# A nanobody against a DUF739 family protein

The target was a DUF739 family protein from Bacillota, or possibly one domain of it.

Target sequence: MTFNYNKLRRKIIEKFSTQLAFSRAMRVSERTLSLKLNGKIYFTQDEIALATELLGIPQEEIQVYFFTSKVQDD

Starting nanobody: QVQLVESGGGSVQAGGSLRLSCVASGDTDRIIRVGWFRQAPGKEREGVAALLIVINKTYYADSVKGRFTVSLDNAKNTVYLQMNSLKPEDTALYYCAALVIERESSVSISLKIYWGQGTQVTVSA

Backbone model:
């Protein structure tokens, strides 16, 4: 199962201006963050918890940001 | 590894003030959030105040808003809890806690909480 992070990408830019700045706050490399956002590797539970706090994402919206499935016919 | 040492507790009459200190040592550049918790006898530990360092965001329990202030002195690796207008129900053992980023692998992180030993605050009527 792979996930679509387009809404997460937009929230990152809204709050941190760049993926680089967000990667520094998450204490992961920019390359690692890019791999996660492109669905090549997963976010861990702890990473989702930290990301939601940093981005101000309400608990009830976590599914929309992190668990939106990719469209199969892409 | 992170170590936390609290100080500044004591006895005070209702309406008084105390300032708690939490000095962090060790891998302090990995600390992302520092908070204050308290536990009264026979009650569950509850969050009091916290600071998410990278975005400088503070949180307060409703019972302490307007009375308590959390702040950070980066140069001393010390987090403070200024407690004003103290009430007998603020009597508790107060703990400092730090949320630390640990590297789990080359591509993932995990979060770990480190706790201080606690400092007693007693507020008499």
């Amino acid at each position: 199962m792979t996930f679509n992070y387009n809404k997460l990408r937009r929230k990152i830019i809204e709050k941190f201006s760049t993926q680089l700045a967000f990667s520094r706050a998450m204490r992961v490399s920019e390359r690692t963050l890019s791999l996660k956002l492109n669905g090549k590797i997963y976010f861990t539970q702890d990473e989702i918890a930290l990301a939601t706090e940093l981005l101000g994402i309400p608990q009830e919206e976590i599914q929309v940001y992190f668990f939106t499935s990719k469209v199969q016919d892409d | 590894q992170v170590q936390l040492v609290e100080s500044g507790g004591g006895s005070v009459q209702a309406g008084g003030s105390l300032r708690l200190s939490c000095v962090a040592s060790g891998d302090t550049d990995r600390i992302i959030r520092v908070g204050w918790f308290r536990q009264a006898p026979g009650k569950e530990r509850e969050g009091v105040a916290a600071l998410l360092i990278v975005i400088n965001k503070t949180y307060y329990a409703d019972s302490v808003k307007g009375r308590f202030t959390v702040s950070l002195d980066n140069a001393k690796n010390t987090v403070y809890l200024q407690m004003n207008s103290l009430k007998p129900e603020d009597t508790a053992l107060y703990y400092c806690a730090a949320l630390v980023i640990e590297r789990e692998s080359s591509v993932s992180i995990s979060l770990k909480i480190y706790w201080g030993q606690g400092t007693q605050v007693t507020v008499s009527a």

The site was mostly helical. It combined the target's nonpolar Leu50 and Leu54, acidic Asp46, Glu47 and Glu53, and a loop carrying Arg27. Numbering is sequential along each chain and follows no antibody scheme.

All complexes were computer models, and the binding outcomes were predicted from them, not measured. Each mutant of the binder was compared with the parent, the best design up to that point.

## CDR3 and CDR2 along the acidic helix

S106A/L111G made the modelled interaction much weaker. Binder Ser106 had only grazed target Thr32, whereas Leu111 had rested against target Asp46 and hydrogen-bonded to it through the backbone. The mutant had no reliable pose, but glycine may have cost both packing and loop rigidity.

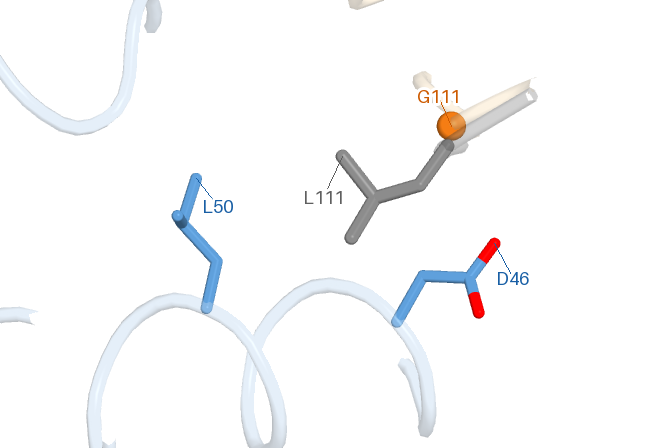
L111G laid onto the parent's pose, with the old side chain gray, the new residue orange, and target Asp46 and Leu50 blue. Throughout, dashed lines are the polar contacts of just the one model drawn; a bond that most other predictions lack is treated as absent in the text.

V107E/I109F greatly weakened the modelled interaction. Binder Val107 had touched target Ile41 and Ile109 had touched target Glu47, with backbone hydrogen bonds to target Lys36 and Glu47, respectively. The mutant could not be placed confidently. A charge beside a nonpolar contact, or the bulky ring, may have disturbed this stretch.

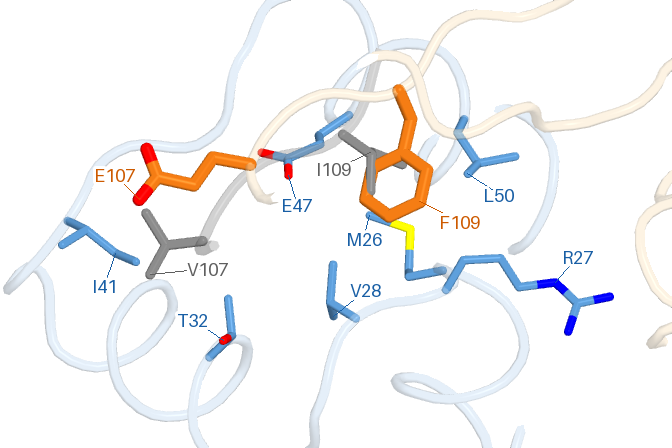
V107E/I109F with target Arg27, Thr32, Ile41 and Glu47.

With I55Y/I109Y, the modelled interaction became far weaker. Binder Ile55 had lain against target Phe16 and Leu54, and Ile109 against target Glu47. The larger, more polar tyrosines may have fitted poorly, though no dependable pose showed how.

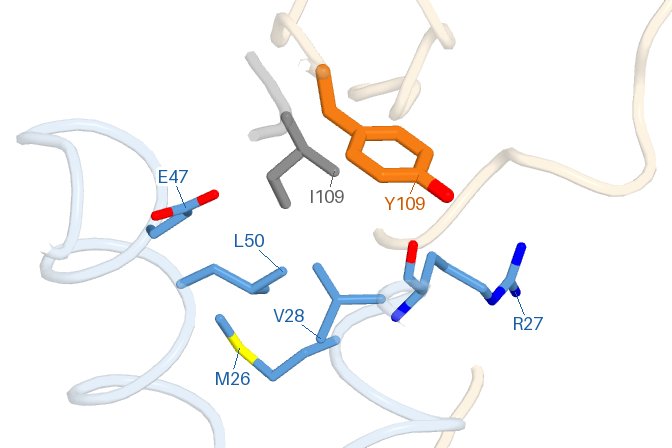
I109Y laid onto the parent's pose, near target Arg27, Glu47 and Leu50.

S108H/I109K gave a much weaker modelled interaction. Binder Ser108 had scarcely reached target Thr44 and Glu47. Lysine at 109 could in principle have paired with that glutamate, but no trustworthy pose emerged.

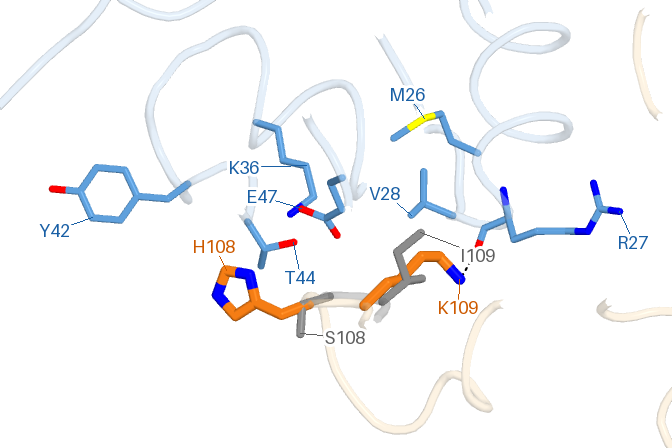
S108H/I109K with target Arg27, Lys36, Thr44 and Glu47.

L52K/L111G weakened the modelled interaction sharply. It removed the binder leucines that had covered target Glu53 and Leu54 in one place and Asp46 in another. The mutant's placement was uncertain, so lost packing remained only a plausible cause.

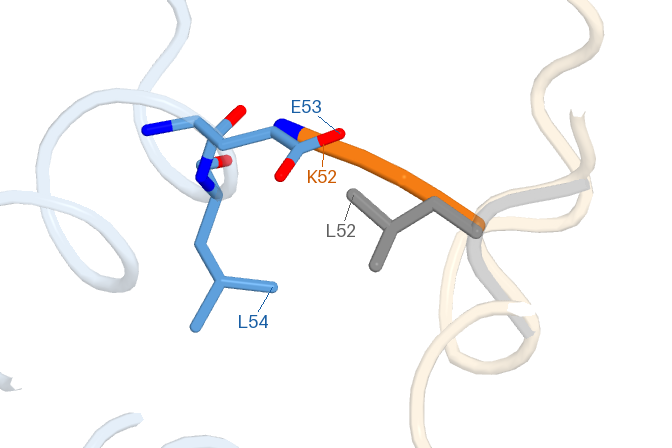
L52K laid onto the parent's pose, beside target Glu53 and Leu54.

## CDR1, CDR2 and CDR3 between Arg27 and Leu54 of the target

I31F/I55V left the modelled interaction weaker. Binder Ile31 had only brushed target Arg27. Valine, one carbon smaller than binder Ile55, may have reached target Phe16 and Leu54 less well, although the pose was too uncertain to tell.

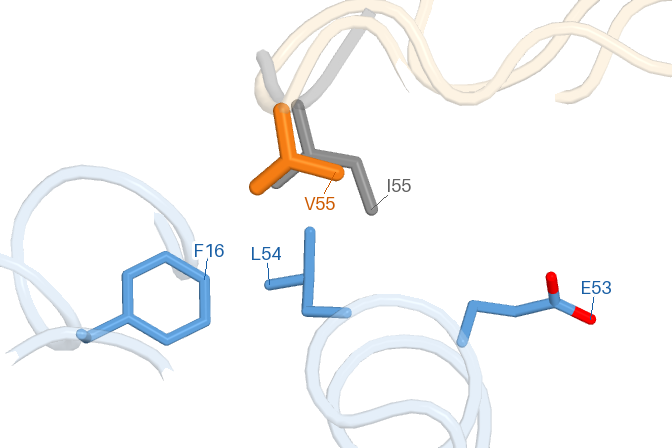
I55V with target Phe16, Glu53 and Leu54.

R30S/L52F made the modelled interaction stronger, and this mutant became the parent. Binder Ser30 hydrogen-bonded to target Arg27, which the like-charged arginine had hardly touched. Binder Phe52 kept contact with target Glu53 but left Leu54, which binder Val54 took up in place of target Ala25. Binder Ile109 gained contact with target Arg27, while binder Ile32 and Tyr59 lost packing and a hydrogen bond, respectively. Reduced repulsion may have helped, but neither substitution was tested alone.

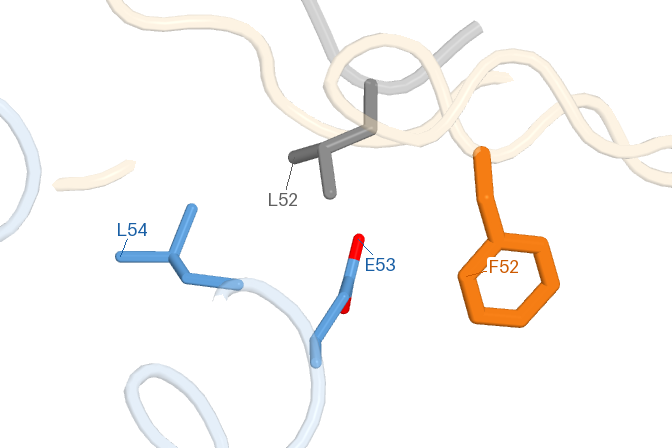
L52F with target Glu53 and Leu54.

With I32Y/L111W, the modelled interaction grew much weaker. Binder Tyr32, replacing a marginal contact, reached target Ala25, Arg27 and Leu50 and hydrogen-bonded to the Ala25 backbone. Binder Trp111 added contact with target Ala49 and a bond to the Asp46 backbone. Binder Ser30 lost its hydrogen bond, but the contacts did not readily explain so large a decline.

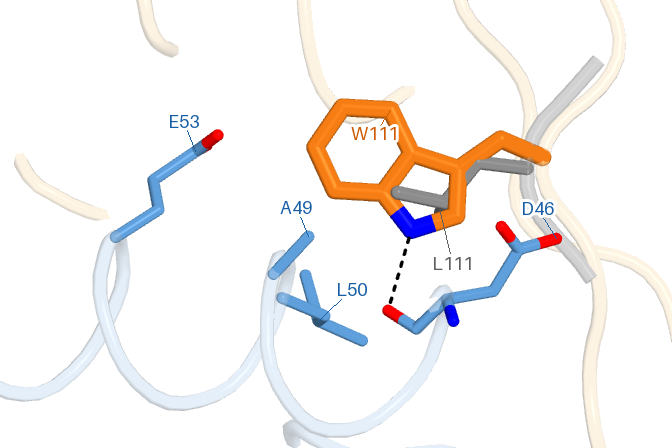
L111W with target Asp46, Ala49 and Leu50.

T28I/I109N produced a far weaker modelled interaction. Binder Thr28 had made no steady contact, while Ile109 had nestled among target Arg27, Glu47 and Leu50. That made the polar asparagine the likelier cause, though there was no reliable pose to inspect.

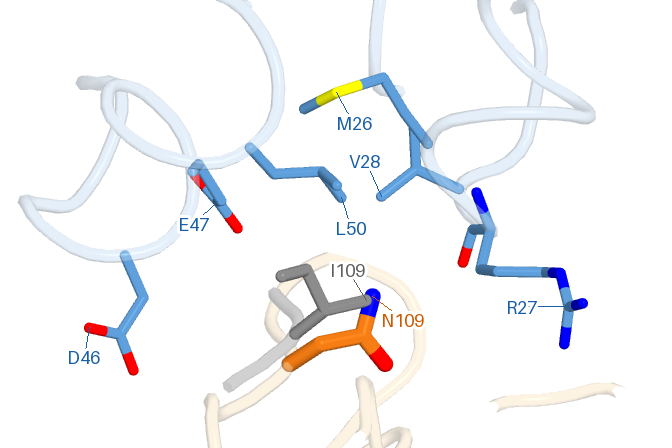
I109N laid onto the parent's pose, among target Arg27, Glu47 and Leu50.

F52L/I109N also weakened the modelled interaction greatly. Binder Leu52 recovered contact with target Leu54, and Asn109 hydrogen-bonded to the backbone of target Met26 and Arg27. The isoleucine's packing disappeared, however, as did binder Ser30's hydrogen bond and Ile101's contact with target Leu50. The new polar bonds apparently could not compensate.

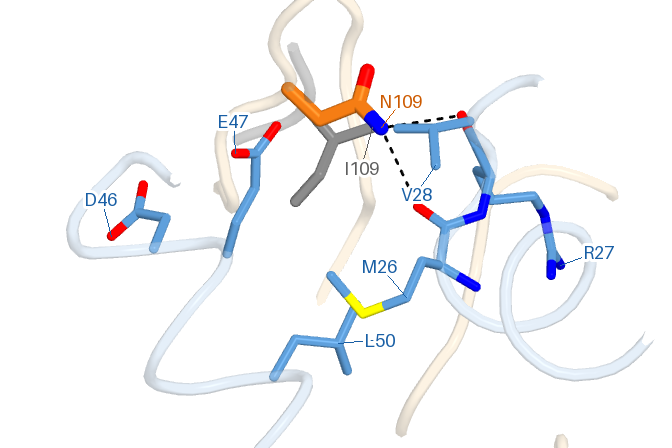
I109N with target Met26, Arg27, Glu47 and Leu50.

I55R/S110K strengthened the modelled interaction, and both substitutions were carried forward. Binder Ile55 had been only skimming target Glu53 and Leu54, whereas Arg55 lay against target Gly56. Binder Lys110, like the serine, hardly touched target Asp46, and binder Ile32 regained target Leu50. Added positive charge near this acidic helix may have contributed.

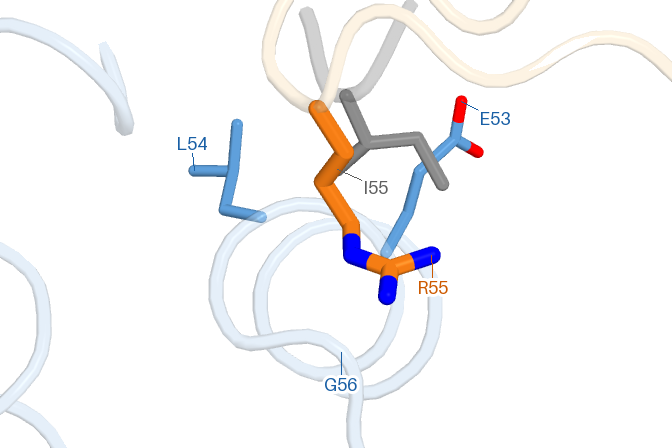
I55R with target Glu53, Leu54 and Gly56.

## The CDR3 backbone and its side chains

L99Y/V107F gave a weaker modelled interaction. Binder Phe107 kept the valine's contact with target Thr32 and backbone bond to Lys36, and added target Ile41. Binder Tyr99 lost the leucine's faint contact with target Glu53, and binder Leu111 stopped packing against target Asp46. The contacts singled out neither substitution.

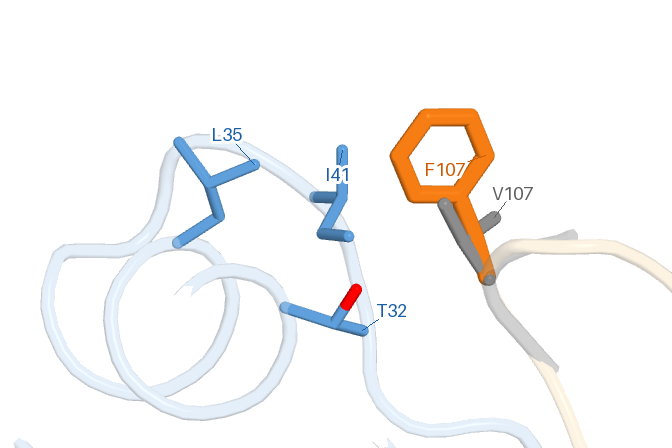
V107F with target Thr32, Leu35 and Ile41.

After I109P/L111I, the modelled interaction was much weaker. Both new side chains still touched target Leu50, but the backbone hydrogen bonds to target Glu47 and Asp46 vanished, as did binder Asp29's bond to target Arg27. Proline has no amide hydrogen to donate, which may explain part of the loss.

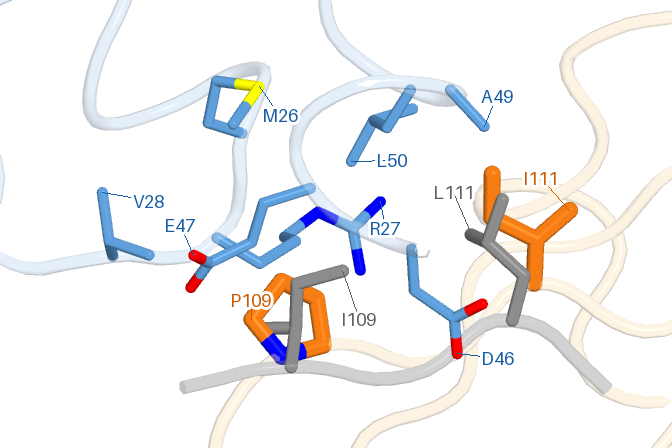
I109P/L111I with target Val28, Asp46, Glu47 and Leu50.

R55L/V107G weakened the modelled interaction. Binder Leu55 barely reached target Gly56, while Gly107 gave up both the packing against target Thr32 and the bond to Lys36. Binder Ile109 also lost its backbone bond to target Glu47, perhaps because glycine loosened the loop.

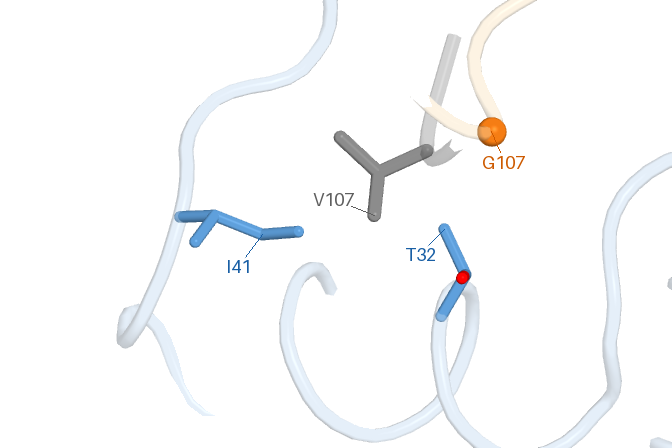
V107G with target Thr32 and Ile41.

R55I/I109T left the modelled interaction far weaker. Binder Ile55 only grazed target Glu53 and Gly56. Binder Thr109 kept the backbone bond to target Glu47 and, like asparagine, traded packing for hydrogen bonds to the backbone of target Met26 and Arg27. Stripping water from a polar side chain may have offset those bonds.

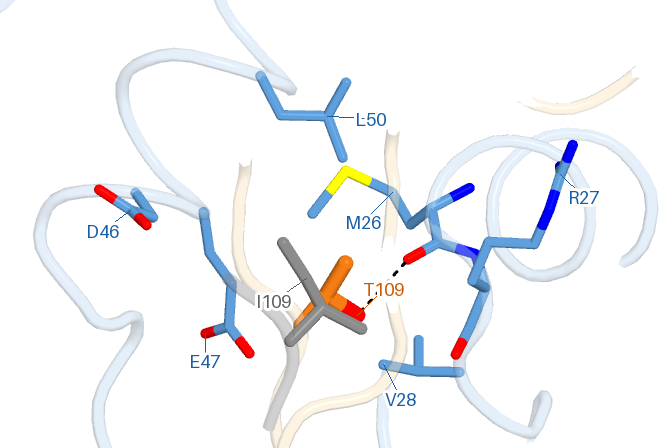
I109T with target Met26, Arg27, Glu47 and Leu50.

## Around target Arg27 and Glu53

With S30R/R55I, the modelled interaction became weaker. Binder Arg30 put a positive charge close to target Arg27, which serine had only brushed in this parent. Binder Ile55 touched target Leu54 instead of Gly56, and binder Ile32 and Ile109 both lost target Leu50. Repulsion and lost packing were both plausible causes.

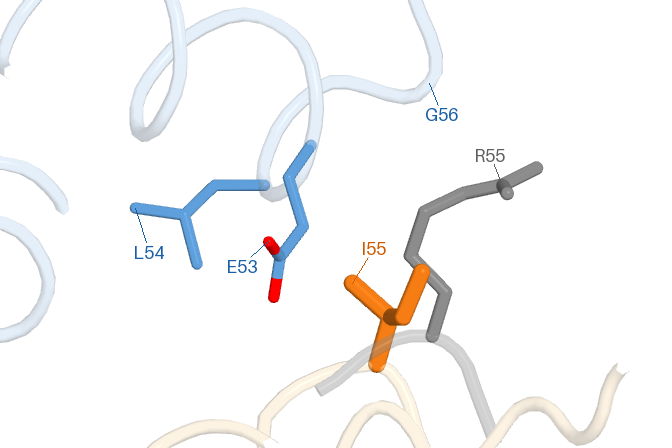
R55I with target Glu53, Leu54 and Gly56.

D29Q/I101F sharply weakened the modelled interaction. Binder Gln29 lacked the aspartate's backbone bond to target Arg27. Binder Phe101 still touched target Arg27 and Leu50, but binder Ile109 lost the former and Leu111 the latter, suggesting that the ring crowded its neighbours.

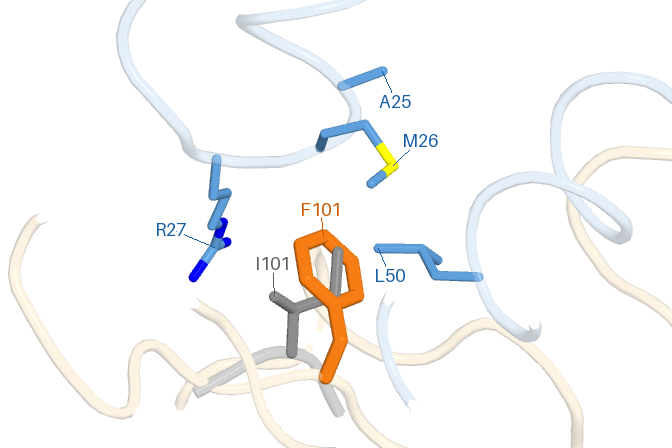
I101F with target Ala25, Met26, Arg27 and Leu50.

F52T/R103D yielded a much weaker modelled interaction. Binder Asp103 turned a faint contact with target Arg27 into a salt bridge, and Thr52 still touched target Glu53. Binder Ser106 gained a backbone bond to target Ser29, while binder Val107 lost its bond to target Lys36. CDR3 may have shifted, but the contacts left the size of the decline unexplained.

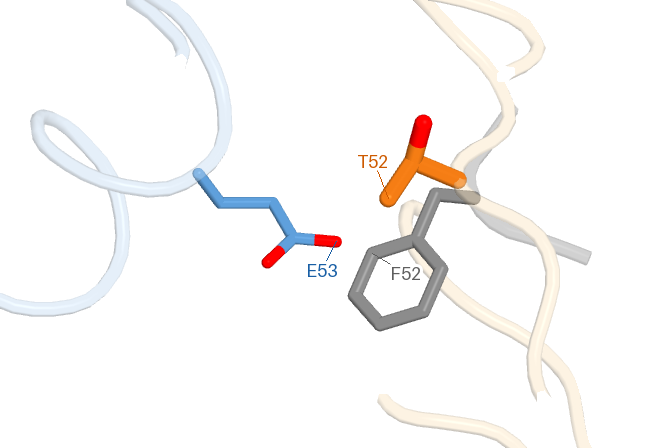
F52T beside target Glu53.

S30Y/I32Y gave a stronger modelled interaction, and the pair was kept. Binder Tyr30 lay against target Arg27, which serine had barely reached, and Tyr32 covered target Glu53 as well as Leu50. Target Arg27 also gained a backbone bond from binder Ile101 and contact with binder Arg103, despite their like charges. Binder Asp29 lost its backbone bond, and Ile109 lost target Leu50. The broad rings may have suited the target's long charged side chains. Tyr32's presence here hinted that Trp111 had been the problem in I32Y/L111W, although the backgrounds differed.

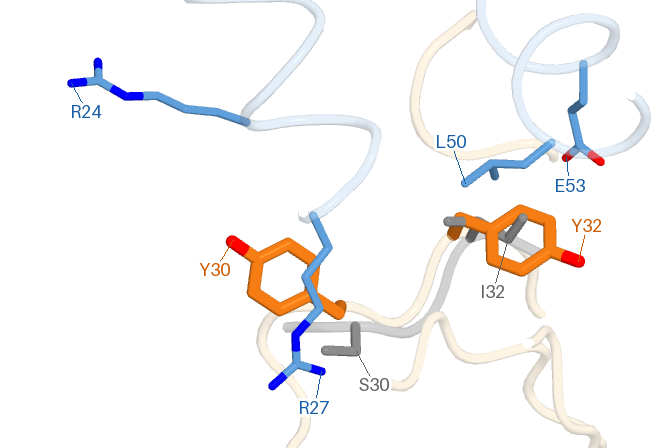
S30Y/I32Y with target Arg24, Arg27, Leu50 and Glu53.

## The whole interface

The best design carried R30Y/I32Y/L52F/I55R/S110K relative to the start. Its modelled interaction was much stronger than the starting nanobody's, and its interface was confidently predicted.

Final sequence: QVQLVESGGGSVQAGGSLRLSCVASGDTDYIYRVGWFRQAPGKEREGVAALFIVRNKTYYADSVKGRFTVSLDNAKNTVYLQMNSLKPEDTALYYCAALVIERESSVSIKLKIYWGQGTQVTVSA

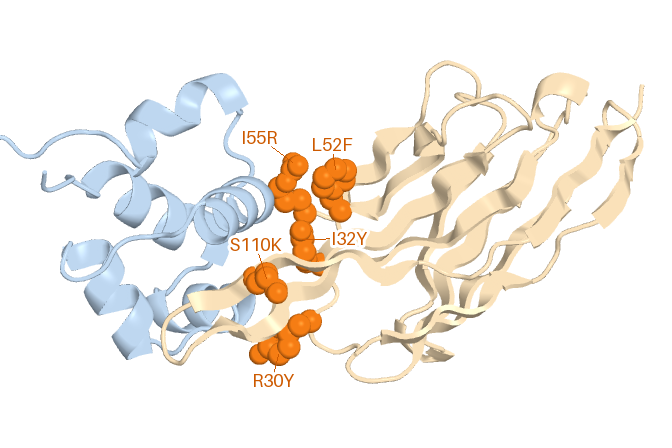
The final complex, with the target pale blue, the binder pale orange, and side chains that differ from the start as orange spheres.

The predictions favored a CDR3 with aliphatic side chains at Ile101, Val107, Ile109 and Leu111, whose backbones bonded to target Arg27, Lys36, Glu47 and Asp46, respectively. Every mutant that altered one of these positions was predicted to bind more weakly, although substitutions always came in pairs.

Around that core, the models favored binder tyrosines at 30 and 32 against target Arg27 and Leu50, and binder Val54 against target Leu54. Target Glu53 was met by the binder's Phe52 ring, a salt bridge from Arg33, and a hydrogen bond from Arg55 to its backbone. Binder Lys110 arrived with Arg55 but had no clear role of its own.

The predictions argued against glycine, proline or large rings at the aliphatic CDR3 positions, polar side chains at 109, and arginine at 30. An extra hydrogen bond or salt bridge was not enough to strengthen the modelled interaction in mutants that gave up the existing CDR3 backbone bonds or the packing at 109.